A minibinder for the Arf-GAP domain of AGD2

A lone tryptophan, on a helix beside a valine and near a tyrosine, distinguishes this site on the Arf-GAP domain of Arabidopsis thaliana AGD2, an ADP-ribosylation factor GTPase-activating protein.

Target sequence: DDVLTILREIPGNNTCAECNAPDPDWASLNLGVLMCIECSGVHRNLGVHISKVRSLTLDVKVWEPTILDLFRNLGNGYCNSVWEELLHHLDDDSEKGSTDTLASVSKPSSEDWFTLKEKYINGKYLEKALVVKDEREA

Starting binder, 63 residues: SDPDAERIIEIIEKGSKKYRKRYKKAEEEGEDGEEEVAKLEFFFEVVADLIERAELALRRAAR

Predicted starting complex, target first:
Amino acid sequence: DDVLTILREIPGNNTCAECNAPDPDWASLNLGVLMCIECSGVHRNLGVHISKVRSLTLDVKVWEPTILDLFRNLGNGYCNSVWEELLHHLDDDSEKGSTDTLASVSKPSSEDWFTLKEKYINGKYLEKALVVKDEREA
Amino acid sequence: SDPDAERIIEIIEKGSKKYRKRYKKAEEEGEDGEEEVAKLEFFFEVVADLIERAELALRRAAR
């Protein structure tokens, strides 16, 4: 099977990790996510040290067995359970103190403006704004 | 624990062992191996970030 067929079976990979656009065909190799072409452009603006963007269809040589095995065990659902954990906690009793200024934080959709996607993606990966800290550290 | 994170680390360790051997061989080839060296250096950068993320997931699972 080709890379696209293999990876699209993994939970969460049928939609872009950032905006839920269908059928993503770009990846961030070091972040483990699949994304649409527009969000891949935003990722490129983050810089290669933060996101190493490759195409599932154009960059075929990079998809060696080890990388493919890694992506079989990742998936946008698993990756976002860590990167977007705070979004899942907004329905939690503890959200009240941390979400008053962030009550409008919402994941963009495929039809949202590029600048909204850019703001979201920068916050997610540059600022790690949606990652939940361990309570034992507090 | 997080069995997905543990499996990711295992895959990286196995692949990295093979890739270190390829890297040494490519270095010995001088200019003929330069493209392979660059490819493998990129791979090591990718997996270093993925291991860091897997370790974060293990810490989250421990809480």

All structures and effects here came from a structure prediction model, and real binding may differ.

The binder met the target with two helices. On the first, Ile8, Ile11 and Ile12 covered the target's helical surface around Leu70 and Asn73, while Tyr19 and Arg22 reached target Glu64. On the second, Phe42, Glu45, Val46 and Asp49 faced the target loops carrying Leu29, Asn30 and Lys52, and Arg60 paired with target Glu85. Each variant was made from the best design so far and compared with it.

1. Asp49Thr probably impaired binding severely. On the binder's second helix, the aspartate had rested against target Asn30 and hydrogen-bonded to it. Threonine is neutral and branched near the backbone, and may have been unable to replace that carboxylate, although the variant could not be placed reliably enough to tell.

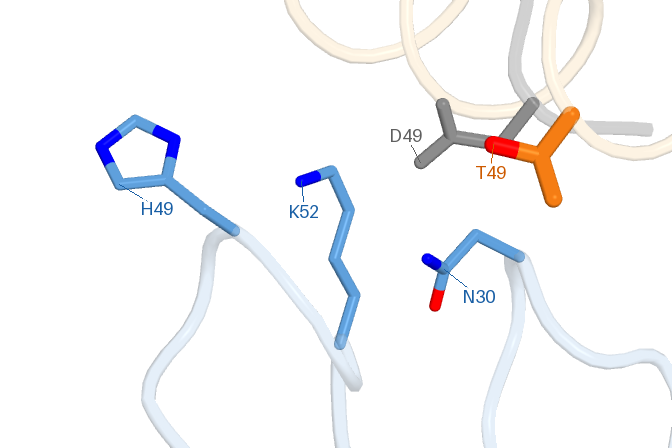
Asp49Thr, with the old side chain in gray, the new one in orange, and target Asn30, His49 and Lys52 in blue. Each close-up shows one of several predicted models, with close polar atoms joined by dashes; a bond that most other predictions lack is treated as absent in the text.

2. Our model estimated that Val46Tyr greatly diminished binding. The valine had sat against target Leu29, in the midst of the second helix's contact face. No dependable complex emerged with tyrosine, plausibly because its ring needed more room than this close fit allowed.

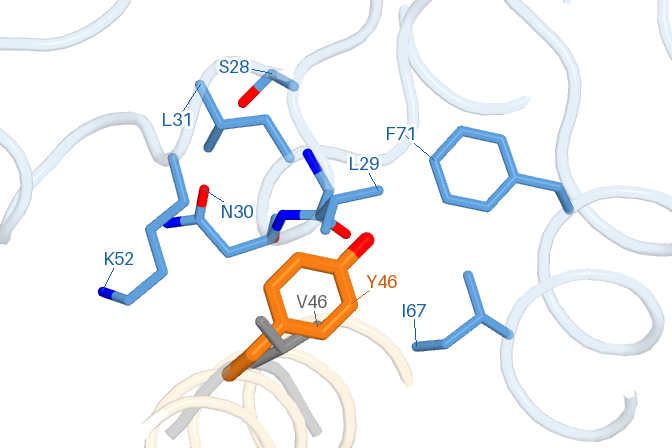
Val46Tyr laid onto the earlier design's pose, with target residues including Leu29, Asn30, Ile67 and Phe71.

3. The predicted effect of Phe42Tyr on binding was to reduce it sharply. The phenylalanine had lain against target Leu29, Lys52 and Arg54, and the variant's position on the target was uncertain. An added hydroxyl can be costly to bury, and the starting interface may have been unable to absorb that cost.

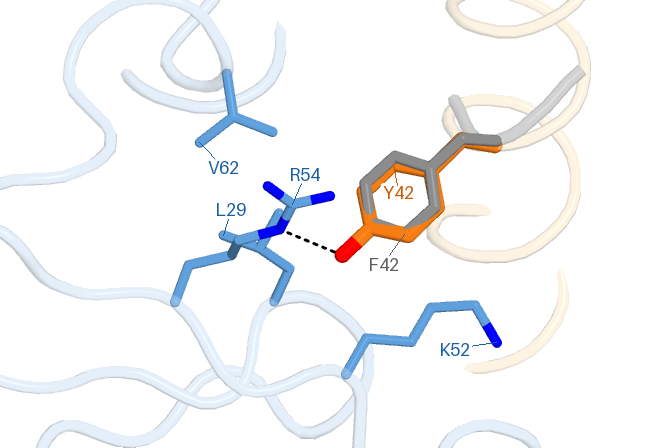
Phe42Tyr beside target Leu29, Lys52, Arg54 and Val62.

4. Ile11Asn probably weakened binding a great deal. From the first helix, the isoleucine had covered target Asp69, Leu70 and Asn73. The model found no convincing arrangement for the variant, but a polar amide would presumably be a poor partner for the hydrophobic leucine.

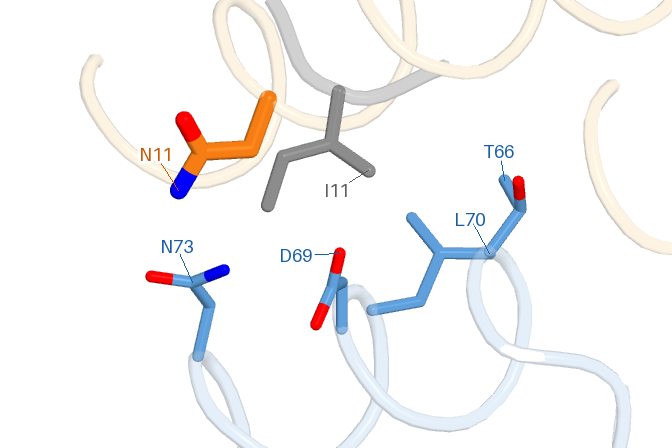
Ile11Asn opposite target Thr66, Asp69, Leu70 and Asn73.

5. By the model's estimate, Phe42Tyr/Glu45Arg cut binding heavily. Binder Glu45 had formed a salt bridge with target Lys52, which Phe42 also touched, and an arginine might repel that lysine. However, there was no trustworthy pose, and Phe42Tyr had been very damaging alone, so the charge reversal could not be judged separately. The starting design remained the best so far.

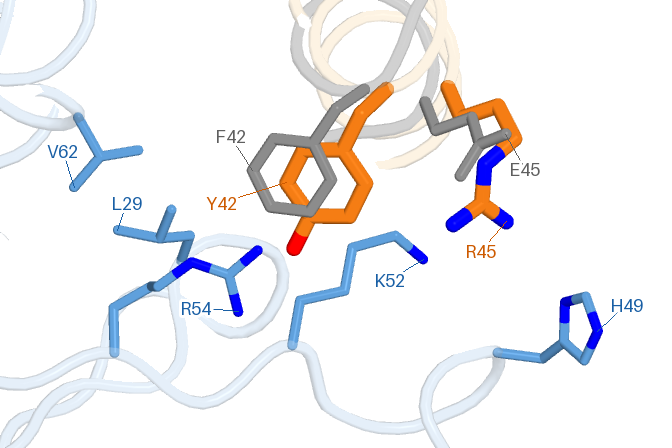
Phe42Tyr/Glu45Arg overlaid on the earlier design's pose, with target Leu29, His49, Lys52, Arg54 and Val62.

6. What Asp4Arg did to predicted binding was improve it greatly. Near the start of the first helix, the aspartate had touched only target Tyr78. Arginine kept that contact, reached Asn73 and hydrogen-bonded to the backbone of Leu74. Elsewhere, the backbone of binder Ala5 gained a hydrogen bond to target Tyr78, and binder Arg63 met target Val132. Either the longer reach or the removal of the carboxylate may have seated this end better. Arg4 was carried forward.

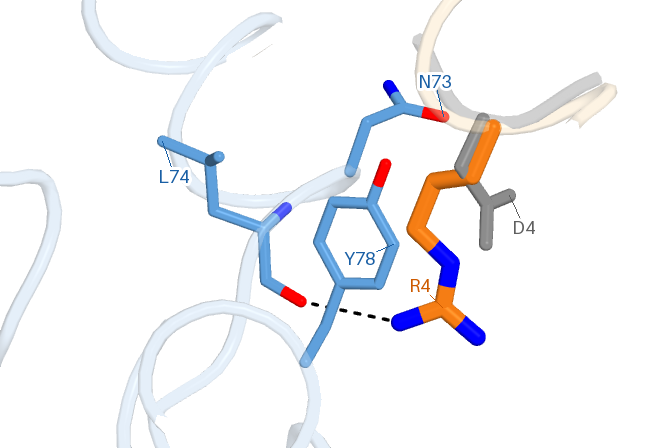
Asp4Arg with target Asn73, Leu74 and Tyr78.

7. Phe42Tyr, now alongside Arg4, probably impaired binding and was not kept. The ring stayed against target Leu29 and Lys52 but traded its close fit with Arg54 and Val62 for a hydrogen bond to Arg54. Binder Arg53 also lost its bond to the backbone of target Leu31. In this background, the new polar contact apparently did not repay those losses.

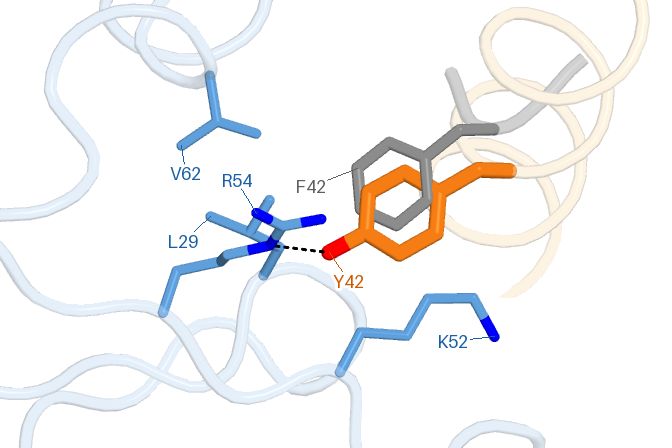
Phe42Tyr among target Leu29, Lys52, Arg54 and Val62.

8. Our model estimated that Arg63Tyr diminished binding. The binder's terminal arginine had made a salt bridge with target Glu85 and leaned on Val132, whereas tyrosine found no lasting partner. Binder Arg60 picked up a bridge to Glu85, but at the far end Asp2 and Ala5 lost contacts with target Tyr78, and Ile8 with target Asn73. A positive terminus may help hold the whole binder in register, and Arg63 stayed.

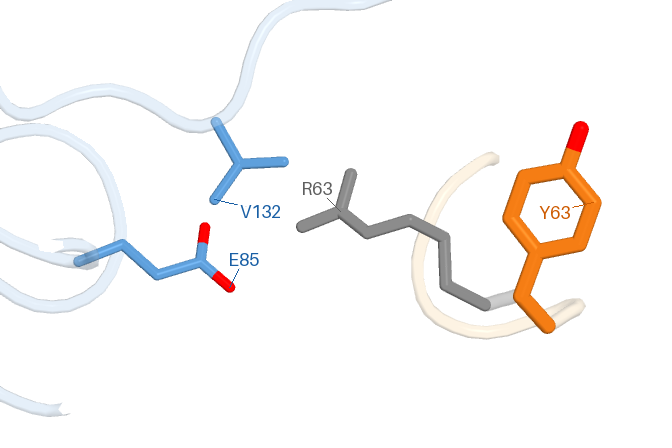
Arg63Tyr near target Glu85 and Val132.

9. The computed effect of Lys39Tyr/Phe43Ile was to improve binding. On the second helix, Lys39 had formed a salt bridge with target Glu64. Tyrosine spread across Lys61, Val62 and Glu64, hydrogen-bonding to Glu64 and the Lys61 backbone. Binder Phe43 had rested on target Thr66 and Ile67, while the smaller isoleucine only grazed Val62 and Ile67. Binder Glu36 gained a salt bridge to target Lys61 and Tyr19 reached target Thr66, though Arg53 lost its backbone bond to target Leu31. Neither mutation could be credited alone, and both were carried forward.

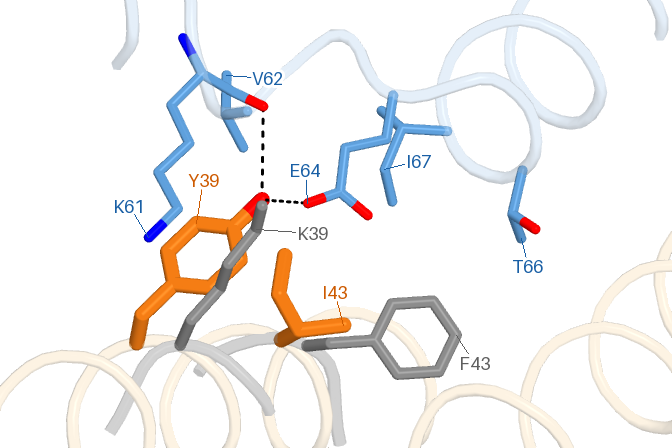
Lys39Tyr/Phe43Ile with target Lys61, Val62, Glu64, Thr66 and Ile67.

10. Ile11Leu/Tyr19Ser probably damaged binding badly and was dropped. On the first helix, Ile11 had contacted target Asp69 and Leu70, while Tyr19 had hydrogen-bonded to target Glu64 and touched Thr66. Leucine's different branching or serine's short reach could have been responsible, but the variant gave no reliable complex to inspect.

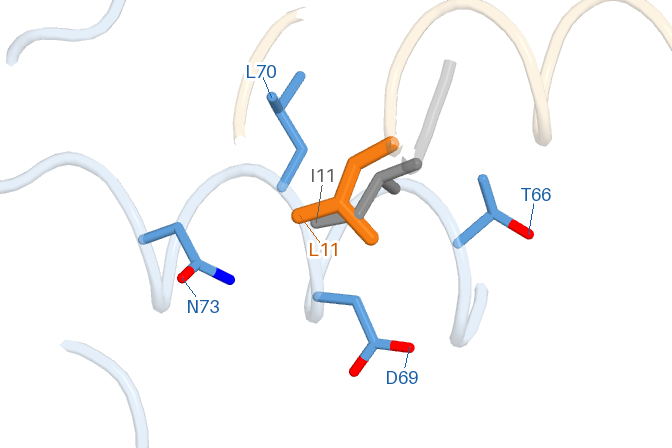
Ile11Leu facing target Thr66, Asp69, Leu70 and Asn73.

11. The model estimated that Arg53Phe boosted binding. From the second helix, the arginine had lain along target Cys79, Val82 and Trp83. Phenylalanine kept those neighbours and added Leu74 and Tyr78. This patch is largely hydrophobic, so it likely suited an uncharged side chain better than a guanidinium group. Phe53 joined the best design so far.

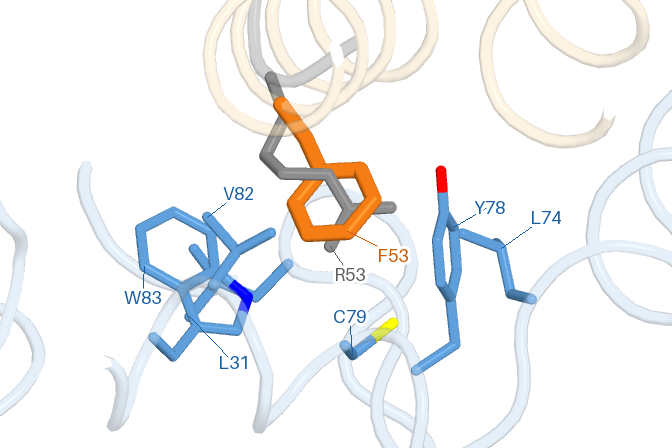
Arg53Phe amid target Leu31, Leu74, Tyr78, Cys79, Val82 and Trp83.

12. Tyr19Phe/Arg60Lys did essentially nothing to predicted binding and was not adopted. Phe19 stayed against target Glu64 and Thr66 without the hydrogen bond to Glu64. Late in the second helix, Lys60 preserved the contacts with target Ser81 and Glu85 and added a bond to the serine's side chain. The tyrosine hydroxyl seemed dispensable, unless the two mutations offset each other.

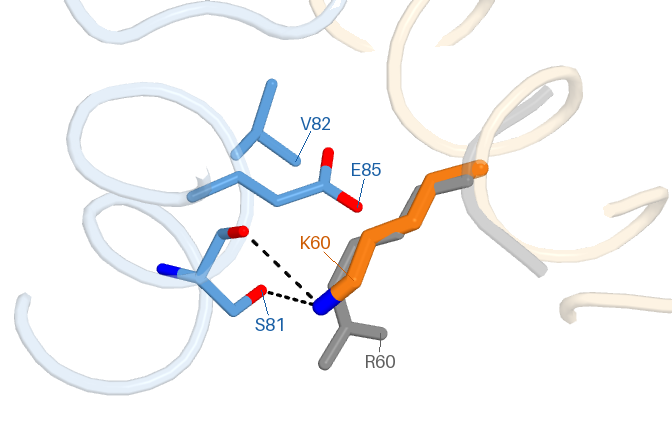
Arg60Lys beside target Ser81, Val82 and Glu85.

13. Tyr39Glu probably made no difference to binding. Glutamate held none of the tyrosine's contacts with target Lys61, Val62 and Glu64. Binder Glu36 also lost its bridge to target Lys61, and Ile43 came away from target Ile67. The contacts did not explain why so much could go at so little cost. Tyr39 stayed, though it appeared inessential in this background.

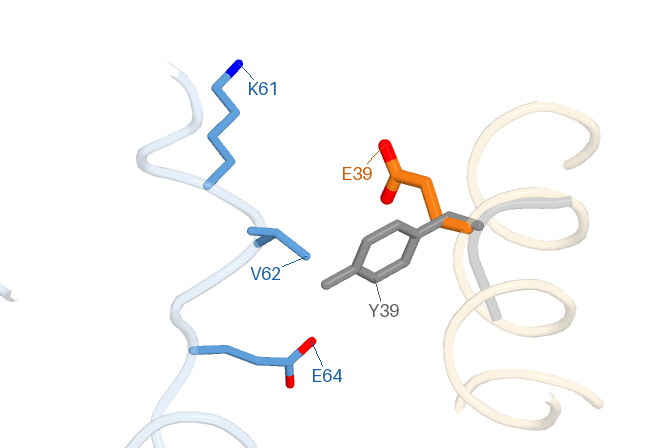
Tyr39Glu with target Lys61, Val62 and Glu64.

14. Our model estimated that Arg4Ile left binding about the same. Isoleucine touched target Tyr78 but gave up Asn73 and the bond to the Leu74 backbone, and binder Ile8 also lost Asn73. The earlier gain at this position may therefore have owed more to removing aspartate than to arginine's extra contacts, although the background had since changed. Arg4 was retained.

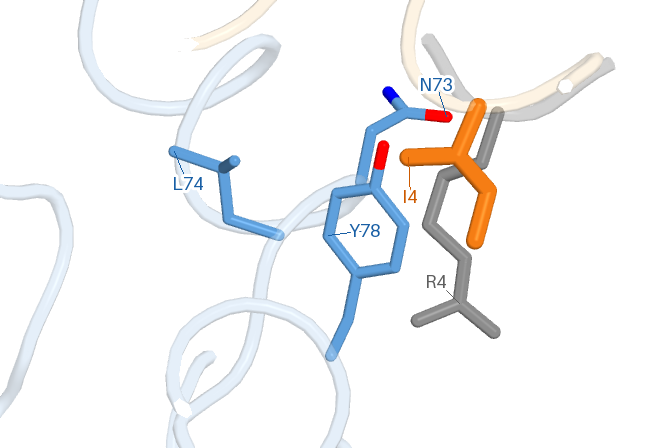
Arg4Ile next to target Asn73, Leu74 and Tyr78.

15. The expected effect of Arg7Lys/Tyr19Arg on binding was negligible. On the first helix, Arg7 had only brushed target Asp69 and Asn73, and lysine settled against Asn73. Arg19 lost the tyrosine's hold on target Glu64, despite its complementary charge, and scarcely reached Thr66. Binder Arg60 gained target Val82 as Ile43 lost target Ile67. Small gains and losses may have balanced, and neither mutation was kept.

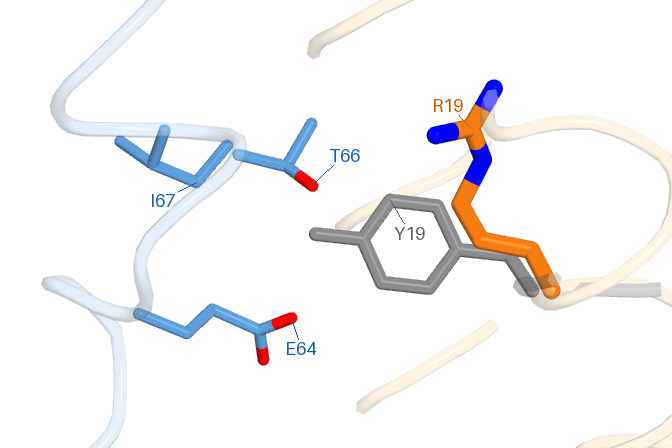
Tyr19Arg near target Glu64, Thr66 and Ile67.

16. Phe42Tyr/Phe53Ile probably left binding much as it was. This time Tyr42 hydrogen-bonded to target Arg54 while remaining against Leu29, Lys52 and Arg54. Ile53 kept target Val82 and Trp83, exchanging Leu74, Tyr78 and Cys79 for Leu31. Among other shifts, binder Glu52 formed a salt bridge with target Lys128. The preserved fit against Arg54, or firmer support elsewhere, may explain why Tyr42 was now tolerated. The pair was not carried forward.

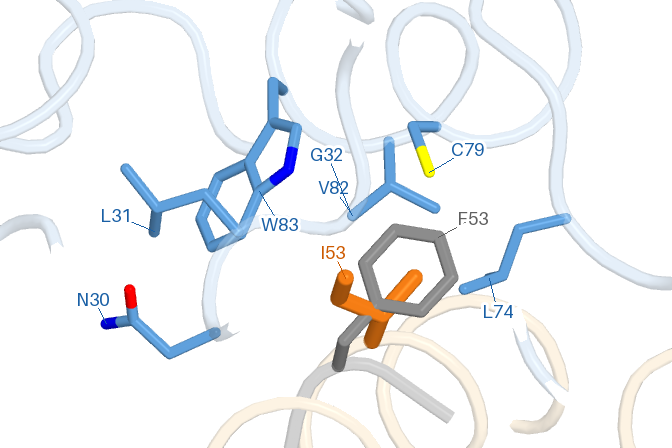
Phe53Ile with target residues including Leu31, Leu74, Cys79, Val82 and Trp83.

17. By the model's estimate, Tyr19His/Tyr39Leu did not appreciably change binding. His19 maintained the hydrogen bond to target Glu64 and the contact with Thr66, while Leu39 touched only target Val62. Binder Glu35 replaced Glu36 as the partner of target Lys61, Phe42 reached target Val62, and Ile43 shifted from target Ile67 to Glu64. This region seemed able to rearrange cheaply, and both tyrosines stayed.

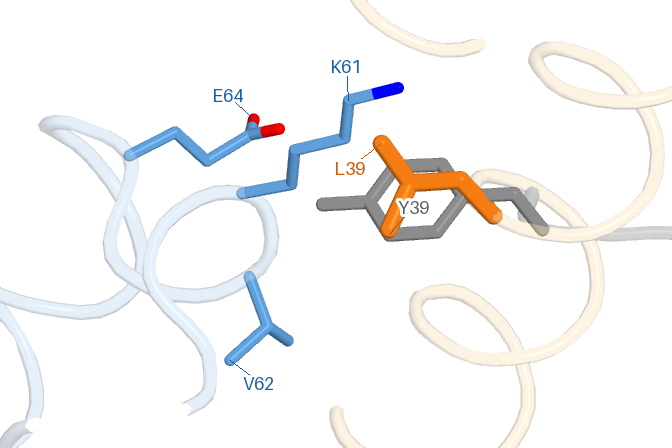
Tyr39Leu alongside target Lys61, Val62 and Glu64.

18. What Tyr39His did to modelled binding was next to nothing, and it was set aside. The smaller ring still touched target Lys61 and hydrogen-bonded to Glu64, but lost Val62 and the bond to the Lys61 backbone. Binder Phe42 picked up Val62, and Glu36 lost its bridge to Lys61. Position 39 again looked permissive.

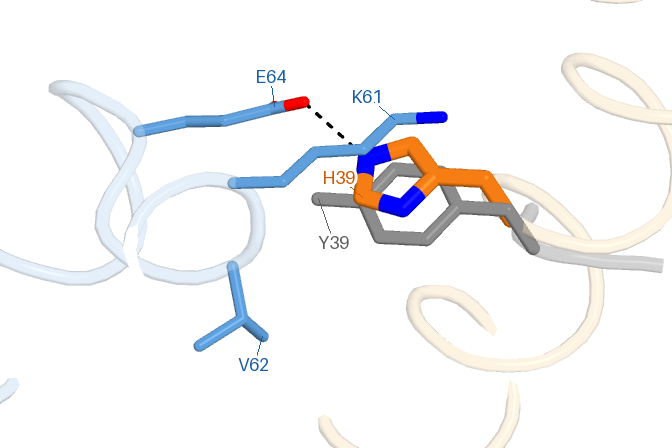
Tyr39His facing target Lys61, Val62 and Glu64.

19. Phe53Ile alone probably made no real difference to binding. Isoleucine again sat against target Leu31, Val82 and Trp83, giving up the ring's wider reach. Among smaller shifts, binder Ile8 traded target Leu70 for Tyr78. Hydrophobic character seemed to matter more here than aromaticity, and Phe53 remained.

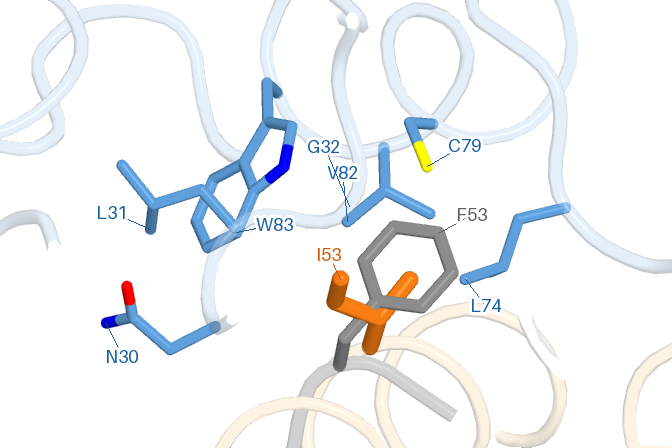
Phe53Ile among target Asn30, Leu31, Gly32, Leu74, Cys79, Val82 and Trp83.

The best design overall was variant 11, carrying Asp4Arg/Lys39Tyr/Phe43Ile/Arg53Phe. It was predicted to bind far better than the start, with a confidently modelled interface.

Final sequence: SDPRAERIIEIIEKGSKKYRKRYKKAEEEGEDGEEEVAYLEFIFEVVADLIEFAELALRRAAR

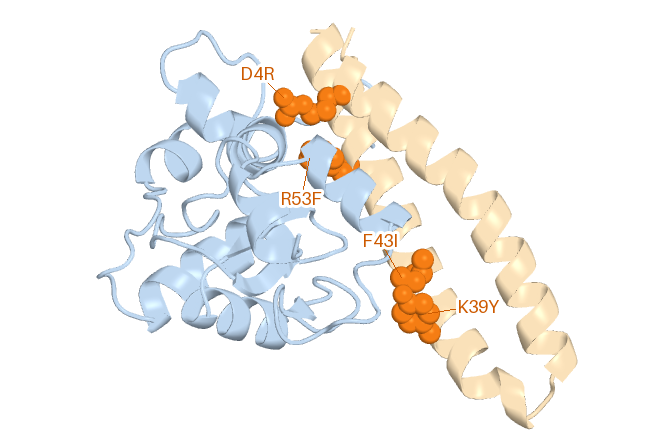
The whole final complex, with the target pale blue, the binder pale orange, and side chains that differ from the start as orange spheres.

For this target, the predictions favored a second helix with compact Val46 against target Leu29, Asp49 bonded to target Asn30, and a hydrophobic residue at 53, phenylalanine or isoleucine, beside target Val82 and Trp83. Phenylalanine was the safer choice at binder position 42, since tyrosine was tolerated only in a later background. On the first helix, they favored Ile11 over target Leu70, and arginine or isoleucine in place of aspartate at position 4, next to target Tyr78. Binder Arg63 was worth keeping near target Glu85, as perhaps was Glu45 opposite target Lys52, though it was never changed alone.

Tyr39 and Ile43 helped predicted binding as a pair, yet position 39 later accepted very different side chains, and position 19 took phenylalanine, histidine or arginine in paired mutations. The predictions argued against a bulky ring at binder position 46, threonine at 49, asparagine at 11, tyrosine at 63, and the combination of Leu11 with Ser19.